Scientist: The target is a transcriptional regulator from Actinomycetes, with this sequence: MAGKLLYRDIVPYETPSSLSALHGPASGVLELPITVHWGPSRRFDLSDTGQRRMAYRALVREGTPEVQEALLNETLLRAEWAELILPERCRALWEERFPELAA

The starting antibody Fv, numbered sequentially along its heavy chain (HC) and light chain (LC), is: VH: EVQLVESGGGLVQPGGSLRLSCAASGFTSDDASFHWVRQAPGKGLEWVAGIFTLLGRTYYADSVKGRFTISADTSKNTAYLQMNSLRAEDTAVYYCARSENSDSIIFEYWGQGTLVTVSS VL: DIQMTQSPSSLSASVGDRVTITCRASQFIDDEFFAWYQQKPGKAPKLLIYGASNLQSGVPSRFSGSGSGTDFTLTISSLQPEDFATYYCQQGSSRPYTFGQGTKVEIK

Here is the predicted structure of the unmutated complex.
């Protein structure tokens, strides 16, 4: 895919106000807004590692601060952070603002 | 034009070391990754190691962790795989692979491969 | 680790046949990071399909991919002589990144 310009290459990434503001569910089924995920299913089972990571990746890459704070859980995000596949610039922005994620 | 050229393969005894190089050209993004994928004779493909050059993060398959070290010299657009404590099961063709889009962990570009043979 | 299991491991087919290869992941995977590769003897793999269903530039339109979650399919609508090769699926959703064991497509 040489030369393709992806949507996220031209839209800046956003972060929550703080990690402690992340009050999303720690378990159960998470439903993502259409603004964050366009797939045929927007419901993700947080007990399934693959589904959880897919939902978290979408929220981190595409979410507004308000959506991130409502749907991401601080404990789960800290536990998952190292394993999330993210654009390097997105990861860099979050780790700059929240150095505890890099630790 | 994008090109990846591997070098450094050869015959080595168990316990020995080799250093592989992957010279890349035609890439313009510093937000990318280099990966090594190996294929034992007559076998399938196995991801071995990756480096994401923007932040310098490295990752390894468990089978090589502690023995292999991936690195990059961005000024030369070159990745390296230092292979220590080599074992017979490390015998394989080693491919360098890369994606120009760093937010996708797929291998769009491949080198021709370099053969590593570990035999007493 | 996510195990990727291809079916069948090999098949024999004639030019013009419709060929279907499946790949099953041992866990849910993000299809954005799912790919199919073609490999001919003595050559490096070549990317065919990325993001489960997107055709790589320069790949003939007889190749197509579909699937999500744990089940993925590669289809060749009308097999050509140059399509006899080994095909691999791959997930990049979770480290270590893993490939299927391969499906060898041979002339009947």

Colleague: Every structure and binding outcome here is a computed prediction, not a measurement.

Scientist: What does HC R57E do?

Colleague: It is predicted to bind far worse than the starting design, our reference. HC Arg57 forms a salt bridge with target Glu95 and rests against target Arg91 despite their like charges. Glutamate may be repelled by the target's nearby acids, but the candidate has no reliable pose to confirm that.

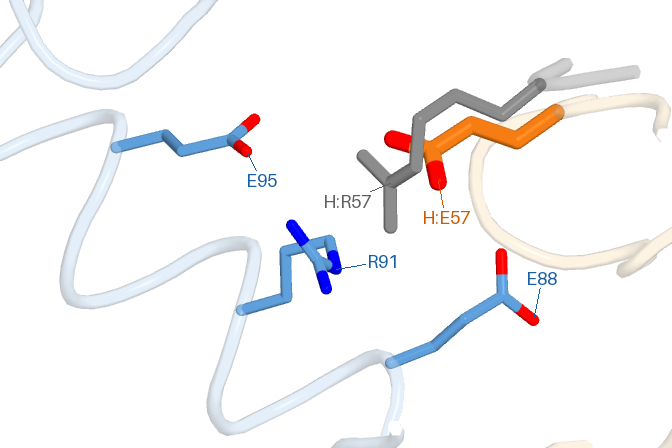
HC R57E near target Glu88, Arg91 and Glu95, with the old side chain gray, the new one orange and target residues blue. Dashes in these pictures mark polar contacts in a single prediction; the text follows the consensus of the predictions, so the two can differ.

Scientist: And HC F52R + HC D103I + LC E32D?

Colleague: Predicted binding is far worse. HC Arg52 adds a salt bridge to target Glu88, and HC Ile103 lies against target Arg61 and Pro87. However, the shorter LC Asp32 loses the bridge to target Arg61, the pose shifts, and HC Asp31 loses its bridge to target Arg89. No single change can be blamed.

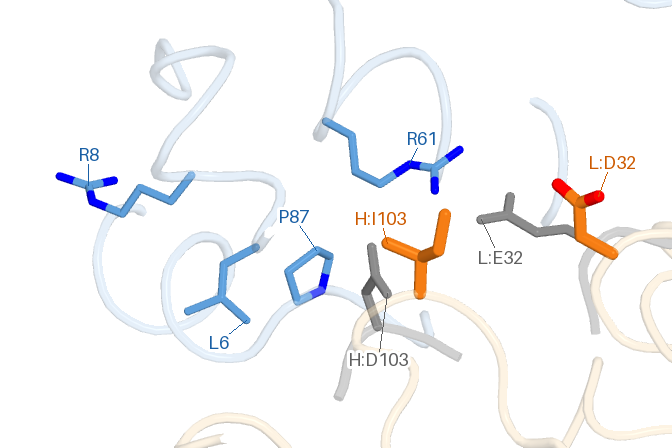
HC D103I and LC E32D with target Arg61 and Pro87.

Scientist: What about HC D103E + LC S94R + LC R95G?

Colleague: This candidate is predicted to bind far worse, and its placement is uncertain. In the reference, LC Ser94 hydrogen-bonds to target Arg53 and LC Arg95 pairs with target Glu83. Putting a positive charge beside an arginine while removing one from beside an acid plausibly hurts. HC Glu103 also lengthens a side chain that sat against target Pro87.

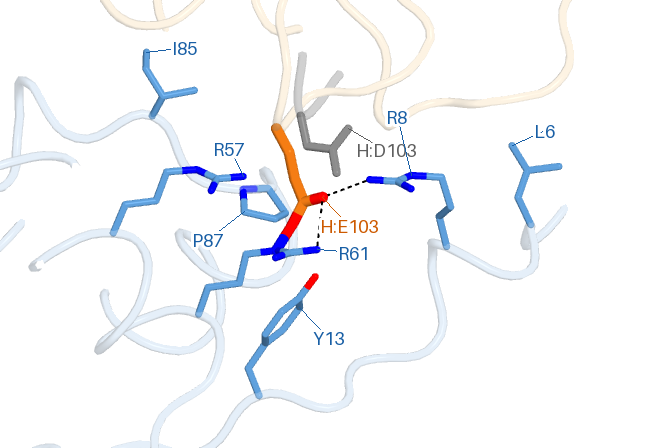
HC D103E with target Tyr13, Arg57, Arg61, Ile85 and Pro87.

Scientist: How does HC R57N fare?

Colleague: It is predicted to bind worse. The short, neutral asparagine gives up the bridge to target Glu95 and only grazes target Glu88 and Arg91. The penalty is smaller than with glutamate, suggesting that negative charge is especially unwelcome here.

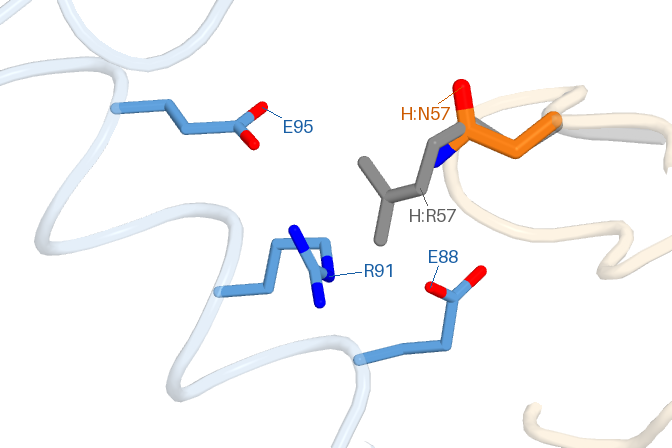
HC R57N with target Glu88, Arg91 and Glu95.

Scientist: And HC Y109F, in CDR-H3?

Colleague: Predicted binding is about the same, so the reference stays. Neither ring makes steady contact with the target, which probably leaves the hydroxyl little to contribute.

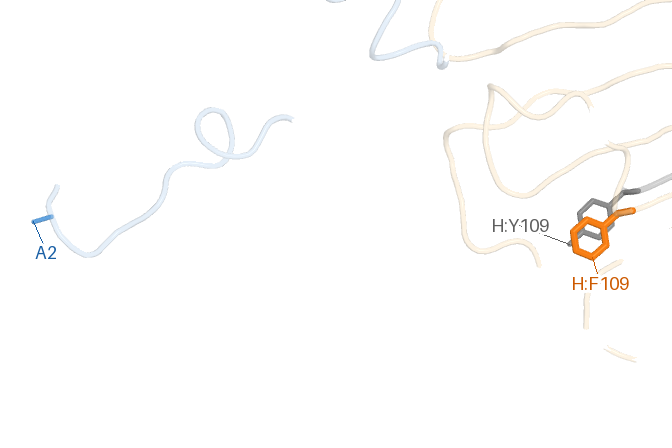
HC Y109F with target Ala2.

Scientist: What happens with HC F52Y + HC L54S + LC E32T?

Colleague: The combination is predicted to bind far worse. HC Tyr52 still meets target Glu88, but the small HC Ser54 loses leucine's packing against target Glu88 and Arg89, and LC Thr32 has no charge to pair with target Arg61. The pose moves, and HC Asp30 and Asp31 lose their bridges to target Arg89.

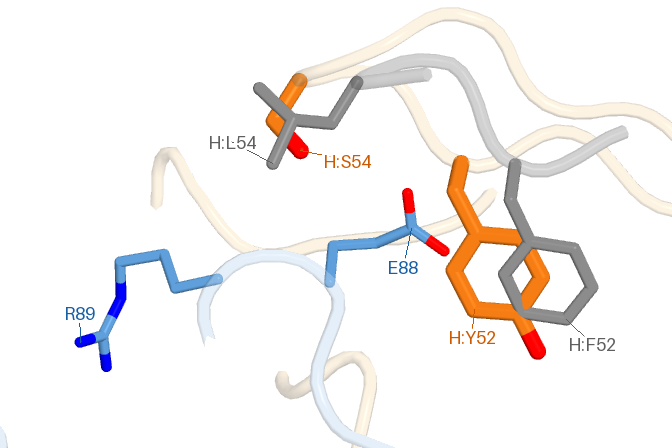
HC L54S and HC F52Y with target Glu88 and Arg89.

Scientist: And HC E100L + LC D30E + LC Y50K?

Colleague: The prediction is far worse binding, with no dependable pose. Of the original residues, only LC Asp30 steadily engages the target, at Met54 and through a salt bridge to Arg57. A longer acid may fit poorly, or the other changes may disturb the loops; the contacts cannot decide.

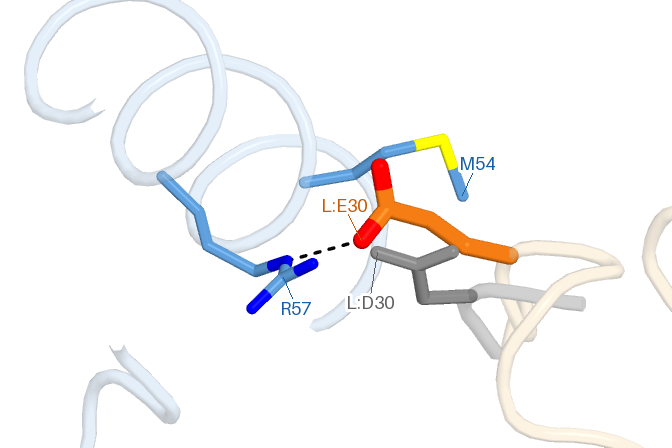
LC D30E with target Met54 and Arg57.

Scientist: How about HC S102L + HC I105Q + LC F28V?

Colleague: It is predicted to bind far worse and cannot be placed reliably. In the reference, HC Ile105 meets target Ile85, LC Phe28 spreads over target Gly50, Gln51 and Met54, and HC Ser102 only brushes target Glu88. A polar glutamine and a smaller valine could both weaken that nonpolar packing.

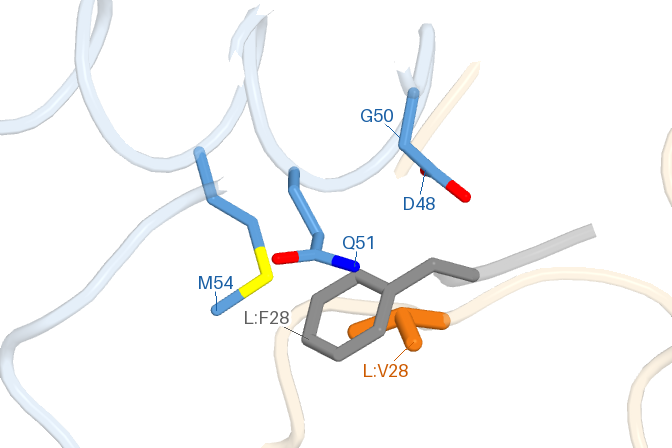
LC F28V with target Gly50, Gln51 and Met54.

Scientist: What of HC F52G + HC L54Y + LC Y97F?

Colleague: This candidate is predicted to bind better and becomes the reference. HC Tyr54 keeps leucine's contacts with target Glu88 and Arg89, extends to target Ala92, and hydrogen-bonds through its backbone to that glutamate. LC Phe97 settles against target Ile85, which tyrosine hardly reached. HC Gly52 surrenders its packing on target Glu88, perhaps letting the loop sit closer, though the credit cannot be divided. LC Arg95 loses its bridge to target Glu83, so that pairing seems dispensable.

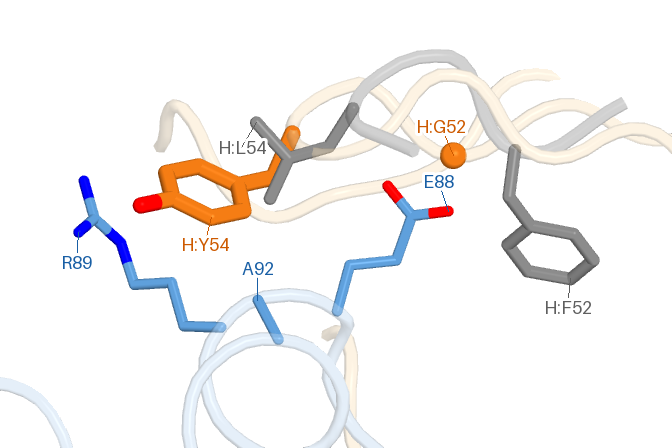
HC L54Y and HC F52G with target Glu88, Arg89 and Ala92.

Scientist: On that reference, what does HC D30W do?

Colleague: Predicted binding is essentially unchanged, and the change is not kept. Tryptophan lies against target Arg89 where aspartate formed a salt bridge. Aromatic rings can partner arginine well, so this may be an even trade.

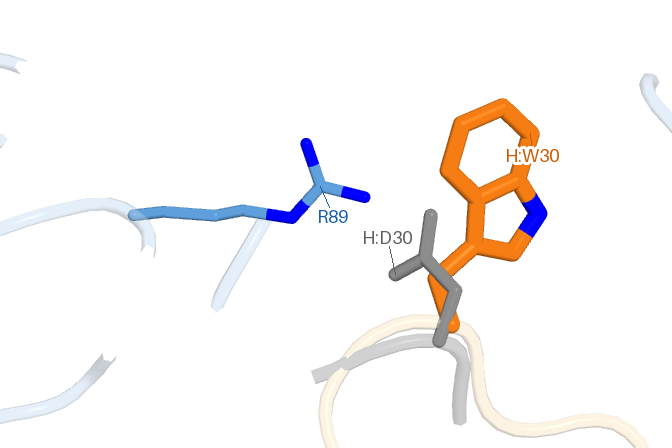
HC D30W with target Arg89.

Scientist: And HC S29D + HC S102P + LC F33L?

Colleague: Predicted binding is better, and these changes join the reference. LC Leu33 keeps phenylalanine's contact with target Arg57 and adds target Ile85, a suitable nonpolar partner. HC Pro102 sits against target Pro87 as serine did, and may stiffen CDR-H3. HC position 29 has no steady contact before or after. Which change matters is unresolved.

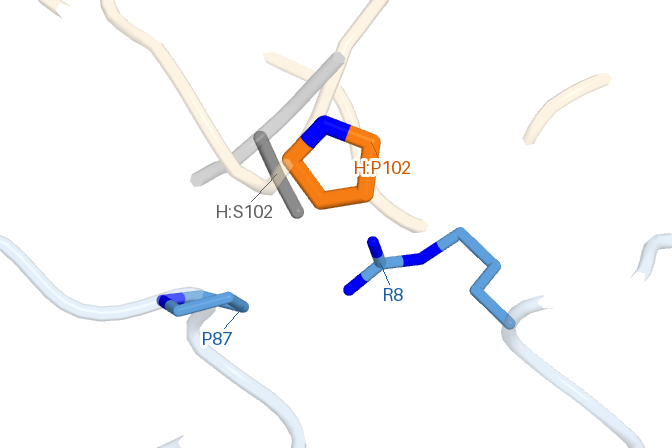
HC S102P with target Arg8 and Pro87.

Scientist: What about LC S94A?

Colleague: It is predicted to bind about equally, so serine stays. By now LC Ser94 only skims target Arg53, leaving no hydrogen bond to lose, and alanine lightly touches target Arg53 and Ile85.

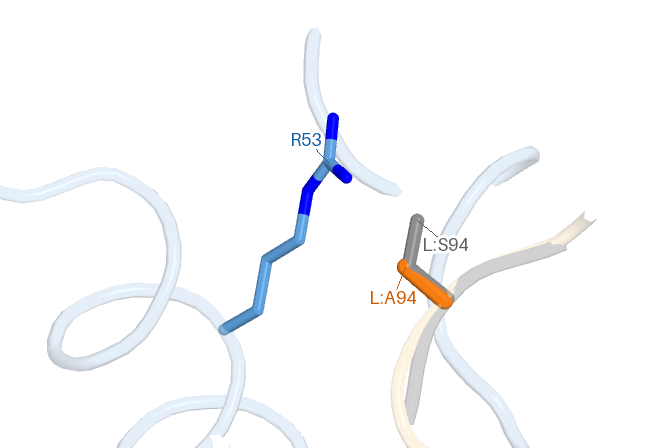
LC S94A with target Arg53.

Scientist: And LC G92L, in the same loop?

Colleague: This single change is predicted to bind better and is carried forward. Its own contacts do not explain why, since leucine, like glycine, scarcely reaches target Ile85. Elsewhere, HC Thr53 and Pro102 gain backbone hydrogen bonds with target Glu88, and HC Asp103 gains a hydrogen bond to target Tyr13. HC Asp31 leaves its like-charge encounter with target Glu88 and its packing on target Arg89, while HC Arg57 loses a backbone bond. The leucine may act indirectly, by repositioning the HC loops.

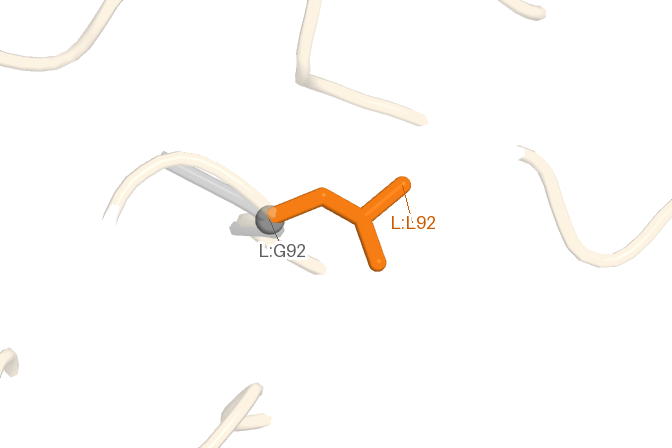
LC G92L, with no target residue near enough to draw.

Scientist: How does HC D31H + HC G56N + LC I29V compare?

Colleague: Predicted binding stays level, and the reference stands. HC position 31 has no steady contact either way, HC Asn56 grazes target Glu88 as glycine did, and LC Val29 loses only a faint touch on target Met54.

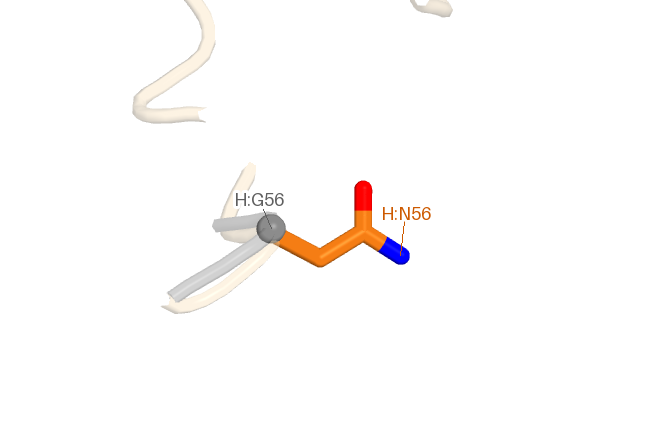
HC G56N, with no target residue near enough to draw.

Scientist: And HC A32V + HC Y54I + LC L33F?

Colleague: That candidate is predicted to bind worse. HC Ile54 keeps the backbone bond to target Glu88 but misses target Ala92, LC Phe33 loses target Ile85, and HC Val32 has no steady contact. HC Pro102 and Asp103 also lose hydrogen bonds to the target's backbone. This fits a preference for HC Tyr54 and LC Leu33 without isolating either.

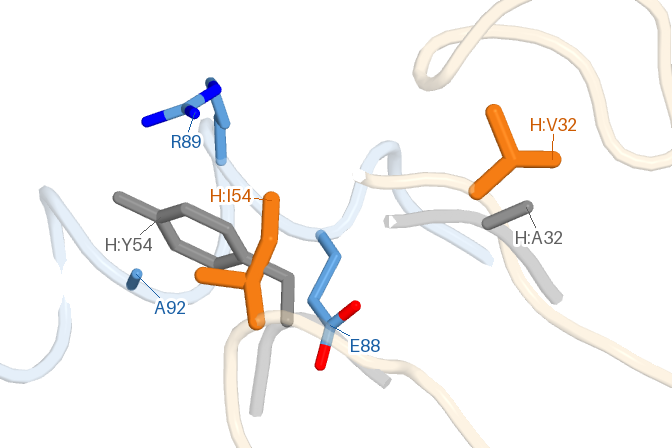
HC Y54I and HC A32V with target Glu88, Arg89 and Ala92.

Scientist: What does HC R57L do?

Colleague: It is predicted to bind about as well, and arginine is retained. Leucine loses the bridge to target Glu95 but also removes the like charge beside target Arg91, and the effects may cancel. The bridge therefore seems inessential here. Asparagine's poorer result could reflect its polarity or the earlier reference, where arginine also packed against target Arg91.

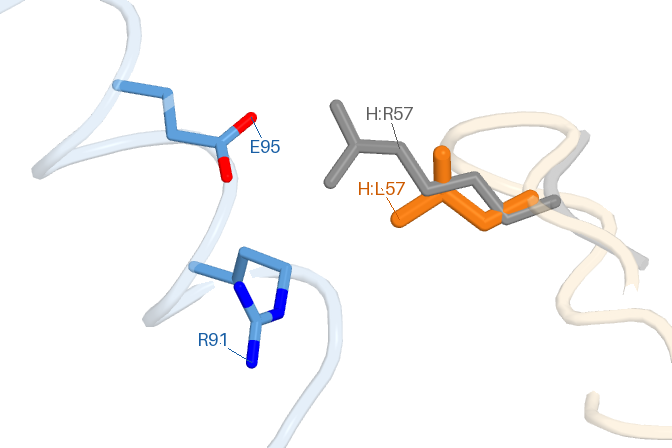
HC R57L with target Arg91 and Glu95.

Scientist: And HC T28I + HC D103M + LC F97K?

Colleague: Predicted binding is far worse. HC Asp103 hydrogen-bonds to target Tyr13 and holds target Arg89 by both backbone and charge. Methionine loses those links and lies toward target Arg57, Arg61 and Pro87. The charged LC Lys97 gives up the nonpolar contact with target Ile85. Either loss could matter, whereas HC position 28 has no steady contact in either form.

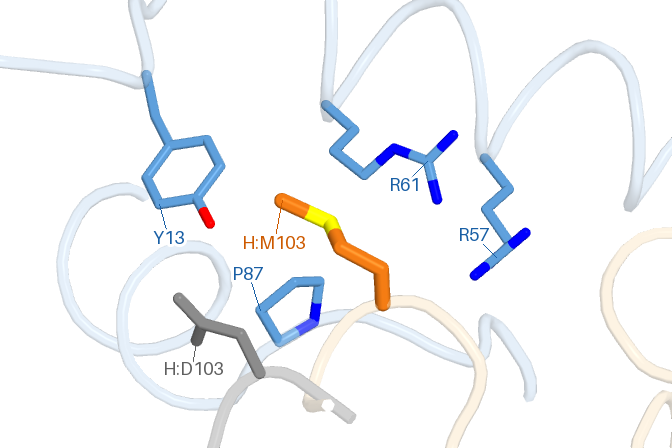
HC D103M with target Tyr13, Arg57, Arg61 and Pro87, the old binder overlaid on the new pose.

Scientist: What about HC D29Y + HC D31H + HC N101D?

Colleague: There is little difference in predicted binding, and the reference remains. None of these positions steadily contacts the target before or after, which probably explains their tolerance.

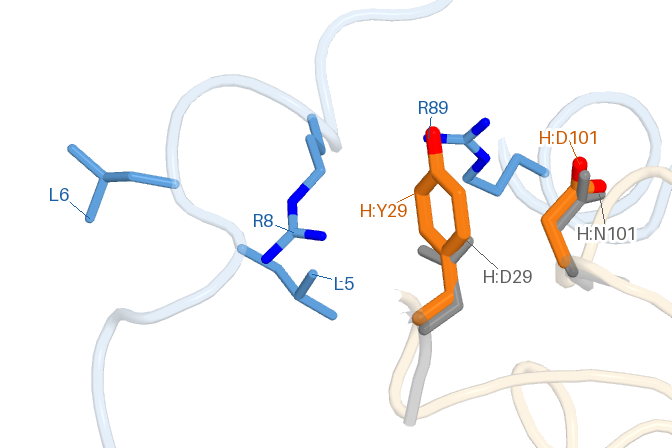
HC D29Y and HC N101D with target Leu5, Leu6, Arg8 and Arg89.

Scientist: Which design comes out best overall?

Colleague: The one carrying HC S29D + HC F52G + HC L54Y + HC S102P + LC F33L + LC G92L + LC Y97F. It is predicted to bind far better than the start, with a confidently modelled interface. Its sequence is: VH: EVQLVESGGGLVQPGGSLRLSCAASGFTDDDASFHWVRQAPGKGLEWVAGIGTYLGRTYYADSVKGRFTISADTSKNTAYLQMNSLRAEDTAVYYCARSENPDSIIFEYWGQGTLVTVSS VL: DIQMTQSPSSLSASVGDRVTITCRASQFIDDELFAWYQQKPGKAPKLLIYGASNLQSGVPSRFSGSGSGTDFTLTISSLQPEDFATYYCQQLSSRPFTFGQGTKVEIK

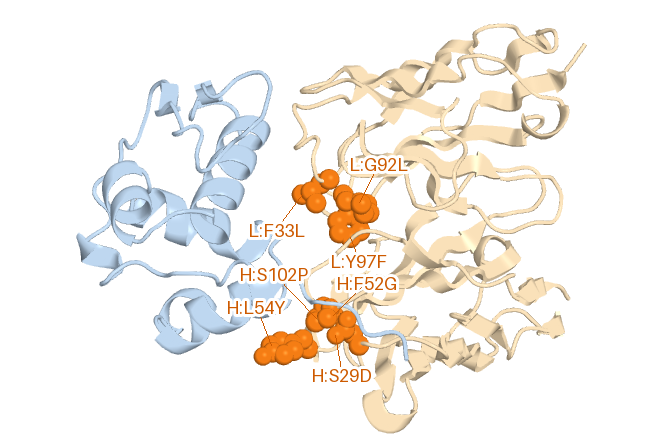
The final complex, with the target pale blue, the binder pale orange and side chains that differ from the start as orange spheres.

Scientist: So what does this target want from a binder?

Colleague: The predictions favor a close fit around target Glu88, which is held by backbone hydrogen bonds from HC Thr53, Tyr54, Leu55 and Pro102. They favor a large aromatic at HC 54 that reaches target Ala92, and aspartate at HC 103 for target Tyr13 and Arg89.

Around target Ile85 they favor nonpolar side chains: HC Ile105, LC Leu33 and LC Phe97, with LC Leu92 apparently helping indirectly. The ring of LC Phe28 covers target Gly50, Gln51 and Met54, while the acids LC Asp30 and Glu32 complement target Arg57 and Arg61. Most of these preferences come from grouped changes, so they remain inferences.

The predictions argue against an acid or asparagine at HC 57. They also disfavor combinations that shrink HC 54 or LC 28, put polar side chains against target Ile85, or replace the acids at HC 103, LC 30 and LC 32.